Interviewer: The target is fatty acid-binding protein homolog 7 from Rhabditomorpha, possibly one domain of it. Its sequence: MASMNDFIGRWKLVQTENFDEYMKEIGVGLITRKAAAHLKPILEIRLDGETWNFDQFSTFKNTKLSFKLGEEFVENSPDDRTYNSLFTFENGKLTHRQNKIKENHKSSVLTTWLENGKLIQTYQSGDVICRREWERE
The starting nanobody, numbered sequentially along its chain: QVQLQESGGGLVQAGGSLRLSCAASGSNLRIFAAGWYRQAPGKEREFVAAIFGDGRTDYADSVKGRFTISRDNAKNTVYLQMNSLKPEDTAVYYCAVLLADPNGKLYWGQGTQVTVSS

Computed backbone of the complex, before any changes:
């Protein structure tokens, strides 16, 4: 069973499925969705003490996300959606819950795990599920 | 603040051509993506074409081969060349511009009317 420390490193996106439908479900506009579909981001995962850092780098913009497992925090997405968010790690899987704060936003659950040397993510909102796969750089 | 000004619309006979322009003005503009949408009376706004920072383009199936999107970064202007126009292309055309910033904010123009007569 993988330790979360096995996530540390730099990862390049190599496969994505249903990302447009997921973005549509959570309210991302069409031009932004089409722009994002062509990105090939790098994900950098680091641990500083108890603080995890998930940084994404792309030609559109760079984003940073810092958290401690088990501690709720307010998360602002790049497209002005706001969440009460929580990360937990159990059974080799990292679960990122994004609980909406505003009535017209959608809640989401992101799950991350290792599979055959690849970092696998699923993003789910309602009945819509997206899968993304990353390989070590 | 960012403002978008569309121009180039008008009345044209079927088979004719028009060129739409969308000029962006404001400080610190870095256009990451831009596009055109259209809305015919009584219908929902629909995607027409987009151009991205790496030069890639995308088109609705209904306009492929007839419309060409392009951009002039020095002028912060996006163009839509519309050839072989059909009455079905009649709509208000809206420019949309996505700026590269931490928020990924999308700006809309006020629209320009295109009318294609048979």
């Amino acid at each position: 069973m993988a330790s979360m420390n096995d996530f540390i490193g730099r990862w390049k996106l190599v496969q994505t499925e249903n990302f447009d439908e997921y973005m549509k479900e959570i309210g991302v506009g069409l031009i932004t969705r089409k722009a994002a579909a062509h990105l090939k981001p790098i994900l950098e995962i680091r641990l500083d003490g108890e603080t995890w850092n998930f940084d994404q780098f792309s030609t559109f913009k760079n984003t940073k996300l810092s958290f401690k497992l088990g501690e709720e925090f307010v998360e602002n997405s790049p497209d002005d959606r706001t969440y009460n968010s929580l990360f937990t790690f159990e059974n080799g899987k990292l679960t990122h819950r994004q609980n909406k704060i505003k009535e017209n936003h959608k809640s989401s659950v992101l799950t991350t795990w290792l599979e055959n040397g690849k970092l696998i993510q699923t993003y789910q909102s309602g009945d819509v599920i997206c899968r993304r796969e990353w390989e070590r750089e | 603040q960012v403002q978008l000004q569309e121009s180039g619309g008008g009345l044209v006979q079927a088979g004719g051509s028009l060129r739409l322009s969308c000029a962006a003005s404001g400080s610190n503009l870095r256009i990451f993506a831009a596009g055109w949408y259209r809305q015919a009376p009584g219908k929902e706004r629909e995607f027409v074409a987009a151009i991205f920072g790496d030069g890639r383009t995308d088109y609705a199936d209904s306009v492929k081969g007839r419309f060409t999107i392009s951009r002039d970064n020095a002028k912060n202007t996006v163009y839509l060349q519309m050839n072989s126009l059909k009455p079905e292309d009649t709509a208000v055309y809206y420019c949309a511009v996505l700026l590269a910033d931490p928020n990924g904010k999308l700006y809309w123009g006020q629209g320009t009317q295109v009318t294609v007569s048979s």
Every pose and every verdict on binding here is computed from a modelled interface, not measured. If leucine in place of Asp101, in CDR3, were the only difference from the starting design, would predicted binding remain the same?

Designer: Yes, it is predicted to remain about the same, so the starting design stays the best so far. Asp101 makes only slight contact with the target's Lys61, while Leu101 packs against target Lys61 and Asn62. Perhaps the added nonpolar contact merely offsets the loss of a negative charge near a lysine.

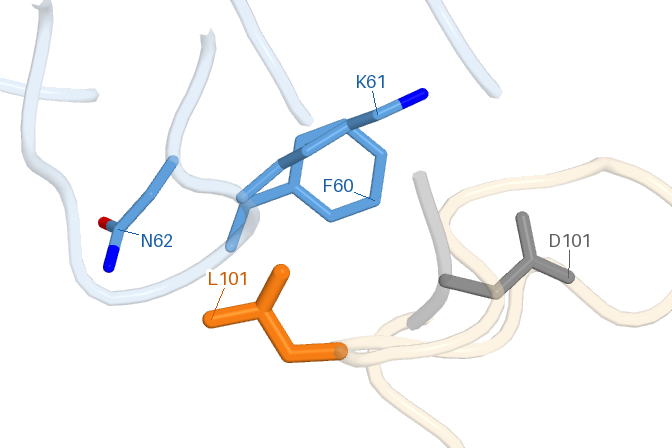
Leucine in place of Asp101, old side chain in gray and new one in orange, with target residues Phe60, Lys61 and Asn62 in blue. Only one of the repeated predictions is pictured each time, with dashes for its possible hydrogen bonds; the discussion ignores those that don't recur across predictions.

Interviewer: Next, three replacements together: leucine in place of Phe32 in CDR1, and asparagine in place of Leu98 and phenylalanine in place of Asn103, both in CDR3. Keep or toss, binding-wise?

Designer: Toss; binding is predicted to worsen, and the starting design remains the best. In it, Phe32 packs on the target's Ala35, Thr59 and Phe60, Leu98 packs on target Thr32 and Phe60, and Asn103 just grazes target Lys61 and Pro78. The new contacts can't be modelled reliably. Polar asparagine probably suits Leu98's nonpolar surroundings poorly, but the three effects can't be separated.

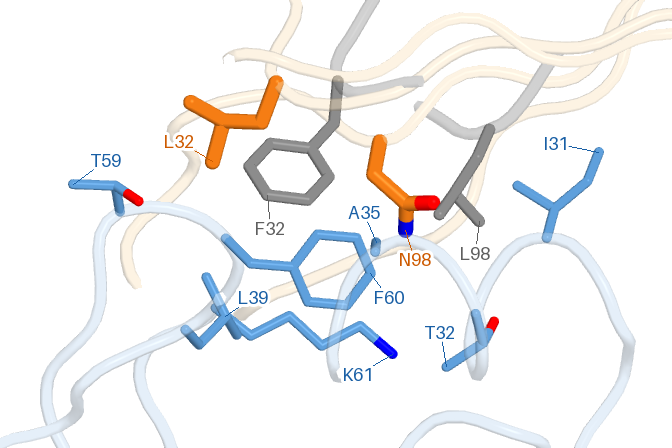
Leucine in place of Phe32 and asparagine in place of Leu98, near target residues Ile31, Thr32, Ala35, Leu39, Thr59, Phe60 and Lys61.

Interviewer: Take glutamine in place of Ala34 in CDR1, with tryptophan in place of Phe52 in CDR2. Is the pair expected to be affinity-enhancing or affinity-reducing?

Designer: Expected to be reducing, so neither replacement is carried forward. Ala34 lightly meets the target's Ile31, and Phe52 packs on target Lys34 and Ala35. Both new side chains are bigger, and crowding is a possible reason, though the variant's own pose is too uncertain to show it or to say which replacement matters more.

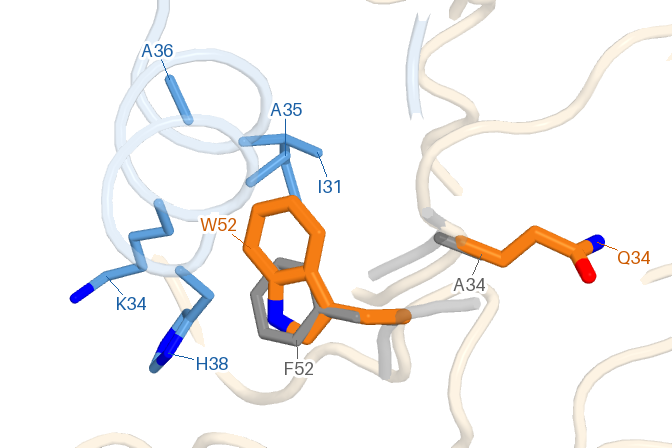
Tryptophan in place of Phe52 and glutamine in place of Ala34, laid onto the earlier design's pose, with target residues Ile31, Lys34, Ala35, Ala36 and His38.

Interviewer: Now isoleucine in place of Gly104, in CDR3. Is this design predicted to bind the target more strongly?

Designer: Yes, it is predicted to bind more strongly, and it becomes the best design so far. Gly104 only brushes the target's Phe60, Lys61 and Pro78. Ile104 packs on all three and on target Asp79, with a backbone-to-backbone hydrogen bond to Pro78. Nearby, Ala100 now packs on target Phe60 and makes a backbone hydrogen bond to target Lys61, which also gains a salt bridge with Asp101. A likely reason is that isoleucine supplies a nonpolar side chain where glycine has none.

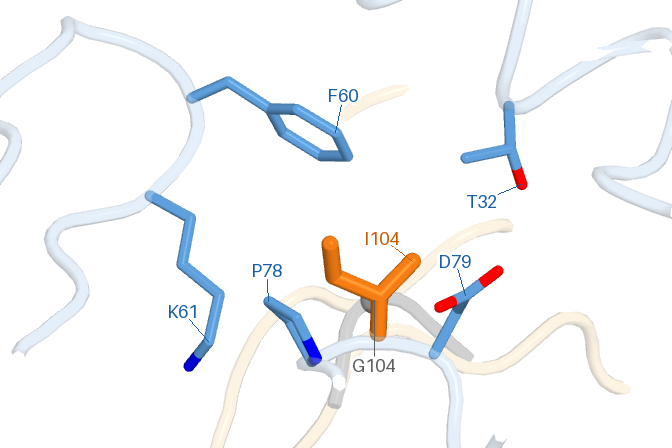
Isoleucine in place of Gly104, near target residues Thr32, Phe60, Lys61, Pro78 and Asp79.

Interviewer: With Ile104 in place, consider aspartate in place of Arg56, in CDR2, plus phenylalanine in place of Ile104. Is binding impaired by the two together?

Designer: Yes, severely impaired, by prediction; both are dropped. Arg56's side chain hydrogen-bonds to the backbone of the target's Lys34 and packs on target His38, while Ile104 has the contacts just described. No dependable pose shows what replaces them. Aspartate reverses the charge at 56, close to a target lysine, so charge alone doesn't obviously explain the drop, and the pair can't be untangled.

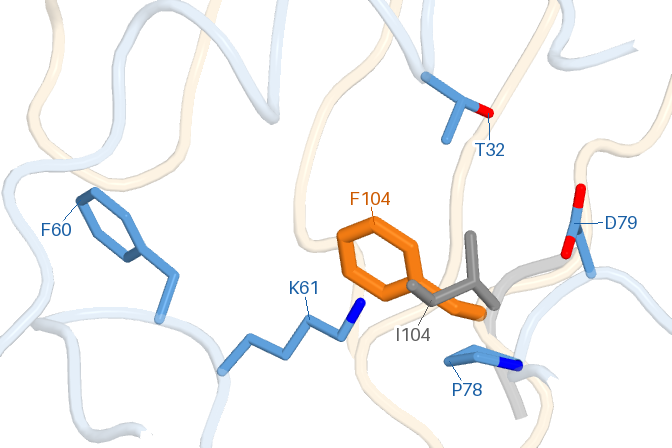
Phenylalanine in place of Ile104, near target residues Thr32, Phe60, Lys61, Pro78 and Asp79.

Interviewer: If isoleucine in place of Leu98 were the only difference from the best design so far, would binding remain the same?

Designer: No, it is predicted to decrease greatly, so Leu98 stays. That leucine packs on the target's Ile31, Thr32 and Phe60. Isoleucine is equally nonpolar and the same size, so the position may be sensitive to side-chain shape. The contacts can't confirm that, because the variant's pose is unreliable.

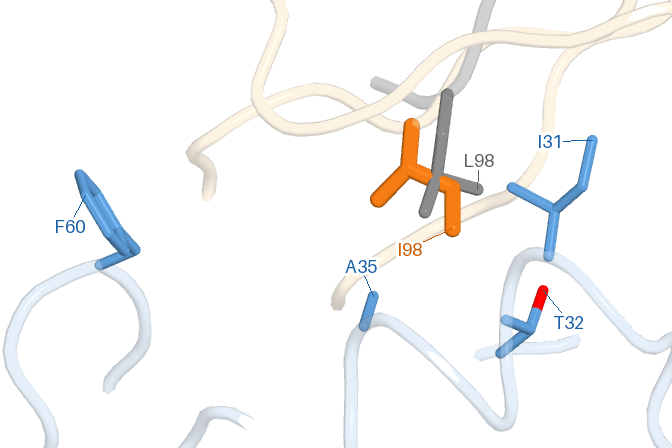
Isoleucine in place of Leu98, near target residues Ile31, Thr32, Ala35 and Phe60.

Interviewer: The same swap further along CDR3, isoleucine in place of Leu106: keep or toss, binding-wise?

Designer: Toss; binding is predicted to worsen greatly, and the best design so far is unchanged. Leu106 packs on the target's Ile31. Here too, size and polarity are matched, and without a trustworthy pose the contacts don't explain so large a drop.

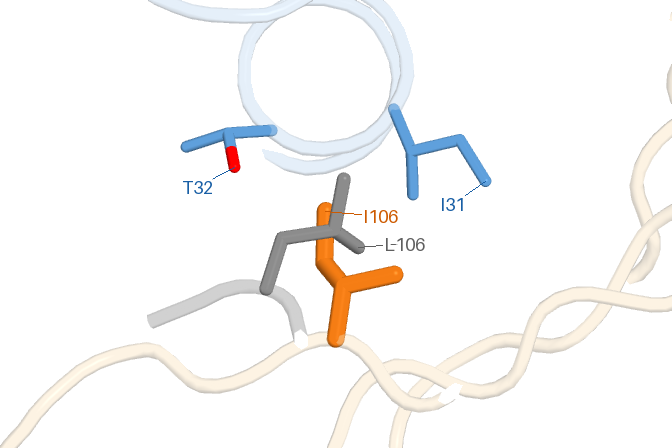
Isoleucine in place of Leu106, near target residues Ile31 and Thr32.

Interviewer: Three at once again: methionine in place of Phe32, tryptophan in place of Asn103 and threonine in place of Leu106. Are they expected to be affinity-enhancing or affinity-reducing?

Designer: Expected to be enhancing, and all three are carried forward. Met32 keeps packing on the target's Phe60 but gives up target Ala35. Trp103 packs on target Asn76 and Asp80, where Asn103 only skims Pro78 and Asp80. Thr106 touches target Ile31 and Thr32 lightly, whereas Leu106 packs on Ile31. The broad surface of tryptophan is the clearest gain in contact, so it may drive the improvement, but the trio was not split.

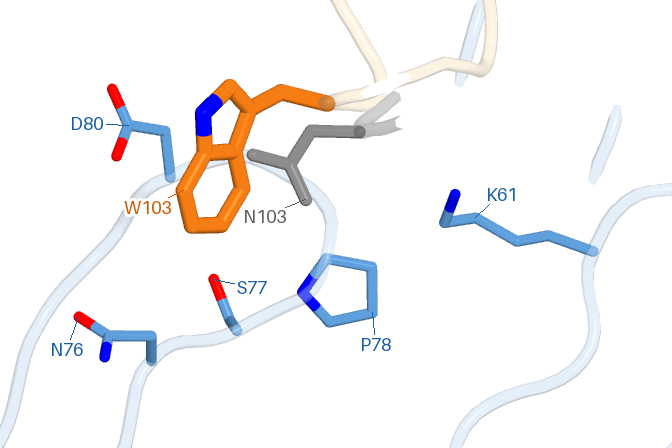
Tryptophan in place of Asn103, near target residues Lys61, Asn76, Ser77, Pro78 and Asp80.

Interviewer: Then glutamine in place of Asp58, in CDR2. Is this design predicted to bind the target more strongly?

Designer: No, it is predicted to bind far more weakly, and Asp58 is retained. Asp58 forms a salt bridge with the target's Lys34. Glutamine is close in size but uncharged, so losing that charge pairing is a plausible cause, although the new pose is unclear.

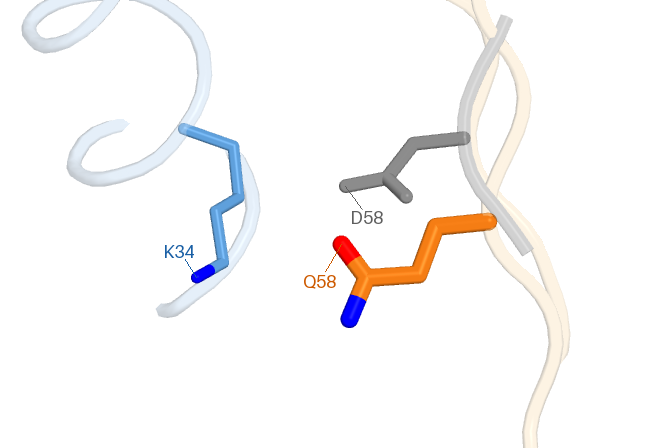
Glutamine in place of Asp58, near target residue Lys34.

Interviewer: What about glycine in place of Ile104, undoing that earlier replacement within the current design? Is binding impaired?

Designer: Yes, badly impaired, by prediction, so Ile104 stays. It now packs on the target's Thr32, Phe60, Lys61, Pro78 and Asp79, and keeps its backbone hydrogen bond to Pro78. Glycine has no side chain to fill that space, which probably accounts for much of the loss, though its pose is not dependable.

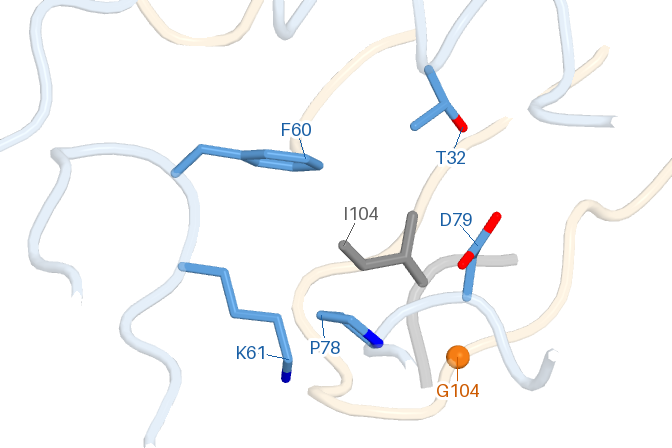
Glycine in place of Ile104, laid onto the earlier design's pose, with target residues Thr32, Phe60, Lys61, Pro78 and Asp79.

Interviewer: Suppose tyrosine in place of Leu98, tyrosine in place of Trp103 and isoleucine in place of Thr106 were the only differences from the best design so far. Would binding remain the same?

Designer: No, it is predicted to decrease greatly, and none of the three is kept. Leu98 packs on the target's Ile31 and Phe60, Trp103 on target Asn76 and Asp80, and Thr106 lightly meets target Ile31 and Thr32. The replacement contacts are not resolved. Tyrosine's bulk and hydroxyl may suit Leu98's nonpolar setting badly, but the loss can't be assigned to one position.

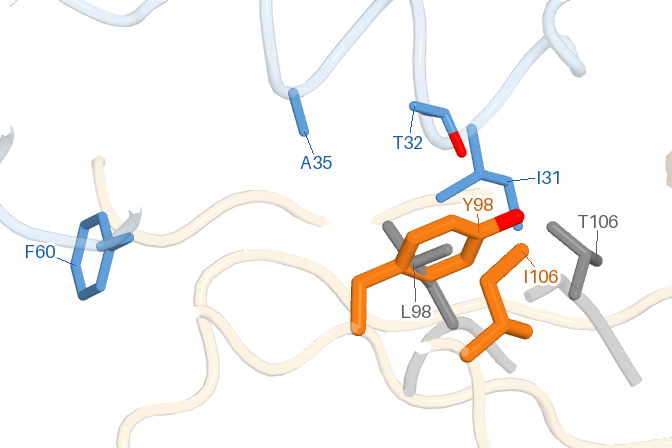
Tyrosine in place of Leu98 and isoleucine in place of Thr106, near target residues Ile31, Thr32, Ala35 and Phe60.

Interviewer: Tyrosine in place of Ile104: keep or toss, binding-wise?

Designer: Toss; binding is predicted to worsen greatly, and Ile104 holds its place. Its packing on the target's Thr32, Phe60, Lys61, Pro78 and Asp79 is not reliably replaced in the model. Tyrosine is larger and more polar, so it may not fit the space that isoleucine fills.

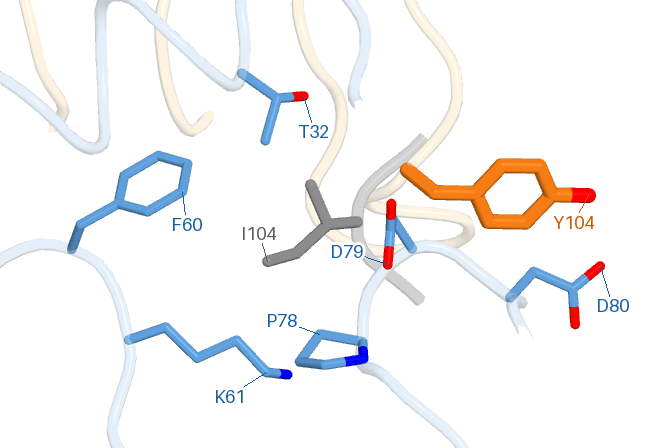
Tyrosine in place of Ile104, near target residues Thr32, Phe60, Lys61, Pro78, Asp79 and Asp80.

Interviewer: Back to CDR1, with tyrosine in place of Ala33. Is it expected to be affinity-enhancing or affinity-reducing?

Designer: Expected to be enhancing, and Tyr33 joins the best design so far. Ala33 hardly meets the target's Ile31, while Tyr33 packs on target Ile31, Lys34 and Ala35. Tyr37 also gains packing on Lys34, and Asp58 now packs on and hydrogen-bonds to target His38. In exchange, Phe52 loses Lys34 and Arg56 loses its contacts with His38. The large aromatic side chain probably helps by covering more of the target than alanine can.

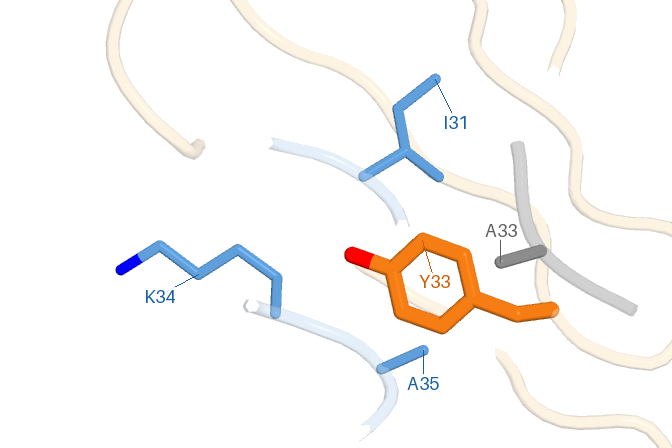
Tyrosine in place of Ala33, near target residues Ile31, Lys34 and Ala35.

Interviewer: Now phenylalanine in place of Asp58, with arginine in place of Lys105 in CDR3. Is this design predicted to bind the target more strongly?

Designer: Yes, it is predicted to bind more strongly, and both replacements are carried forward. Asp58 packs on and hydrogen-bonds to the target's His38; Phe58 keeps the packing without the hydrogen bond. Phe52 gains packing on target Leu39 and Phe60, and Asp54 on target Thr59. Residue 105 has no steady target contact before or after. Phenylalanine's aromatic surface may repay the lost polar contact, as glutamine's side chain might not, but the pair was not separated.

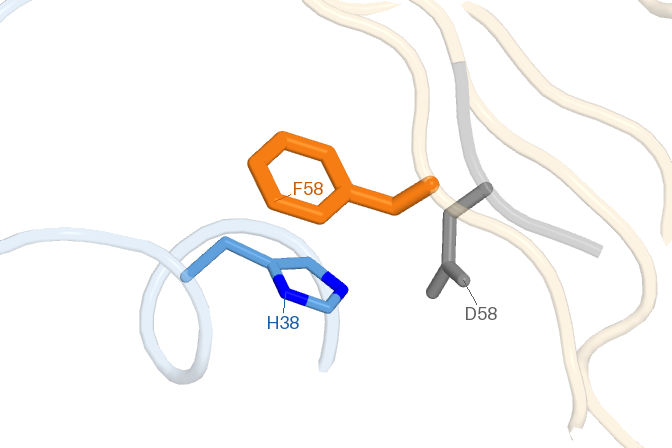
Phenylalanine in place of Asp58, near target residue His38.

Interviewer: And isoleucine in place of Phe52, in CDR2: is binding impaired?

Designer: Yes, impaired, by prediction, so Phe52 stays. It packs on the target's Ala35, His38, Leu39 and Phe60, while Ile52 only grazes target Thr59. Isoleucine is smaller and lacks the aromatic ring, which likely explains the lost coverage.

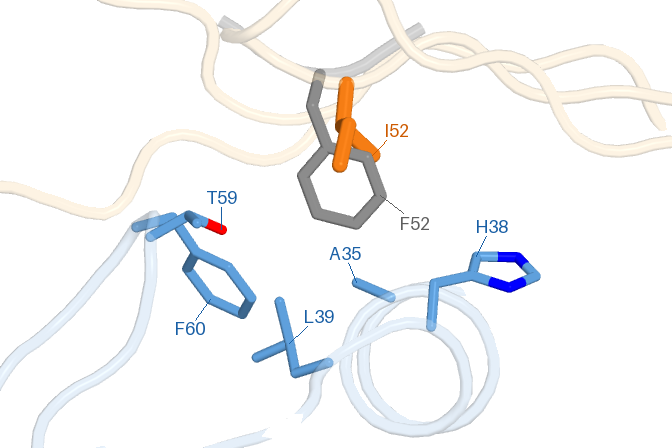
Isoleucine in place of Phe52, near target residues Ala35, His38, Leu39, Thr59 and Phe60.

Interviewer: Which design is best overall?

Designer: The one carrying Met32, Tyr33, Phe58, Trp103, Ile104, Arg105 and Thr106. It is predicted to bind far more strongly than the starting design, with moderate confidence in its modelled interface. Its sequence: QVQLQESGGGLVQAGGSLRLSCAASGSNLRIMYAGWYRQAPGKEREFVAAIFGDGRTFYADSVKGRFTISRDNAKNTVYLQMNSLKPEDTAVYYCAVLLADPWIRTYWGQGTQVTVSS

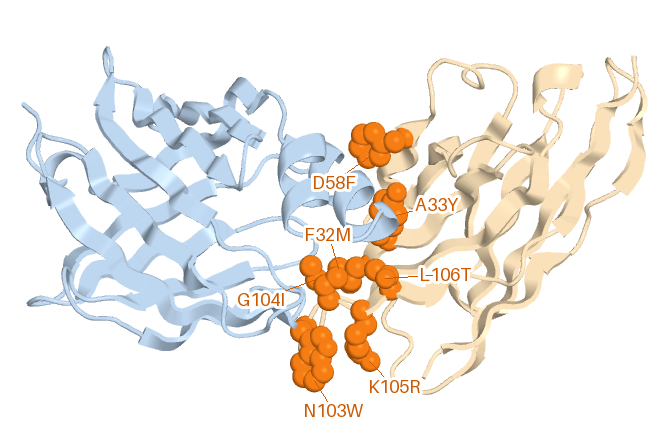
The whole final complex, target in pale blue and binder in pale orange, with the side chains that differ from the start as orange spheres.

Interviewer: So what does this target want from a binder?

Designer: The predictions favor a mostly nonpolar surface over the target's Ile31, Thr32, Ala35 and Phe60, extending to Pro78. Position 104 carries much of it and wants isoleucine: glycine and tyrosine each cost a great deal, and phenylalanine fared badly in a pair. Position 98 wants leucine, since even isoleucine is predicted to hurt. Position 52 wants phenylalanine; isoleucine is weaker, and tryptophan did poorly alongside another replacement.

Tyrosine is favored at 33, where it reaches Ile31, Lys34 and Ala35. At 58, avoid glutamine; aspartate can serve through its charge, and phenylalanine looks better still against His38, though it arrived with Arg105. Tryptophan at 103, methionine at 32 and threonine at 106 are favored only as a group. Isoleucine at 106 is best avoided, having failed alone in place of leucine and again in a trio in place of threonine.

The broader lesson is to match shape as well as polarity: the predictions penalize even modest swaps at buried-looking contacts, and the contacts don't always say why.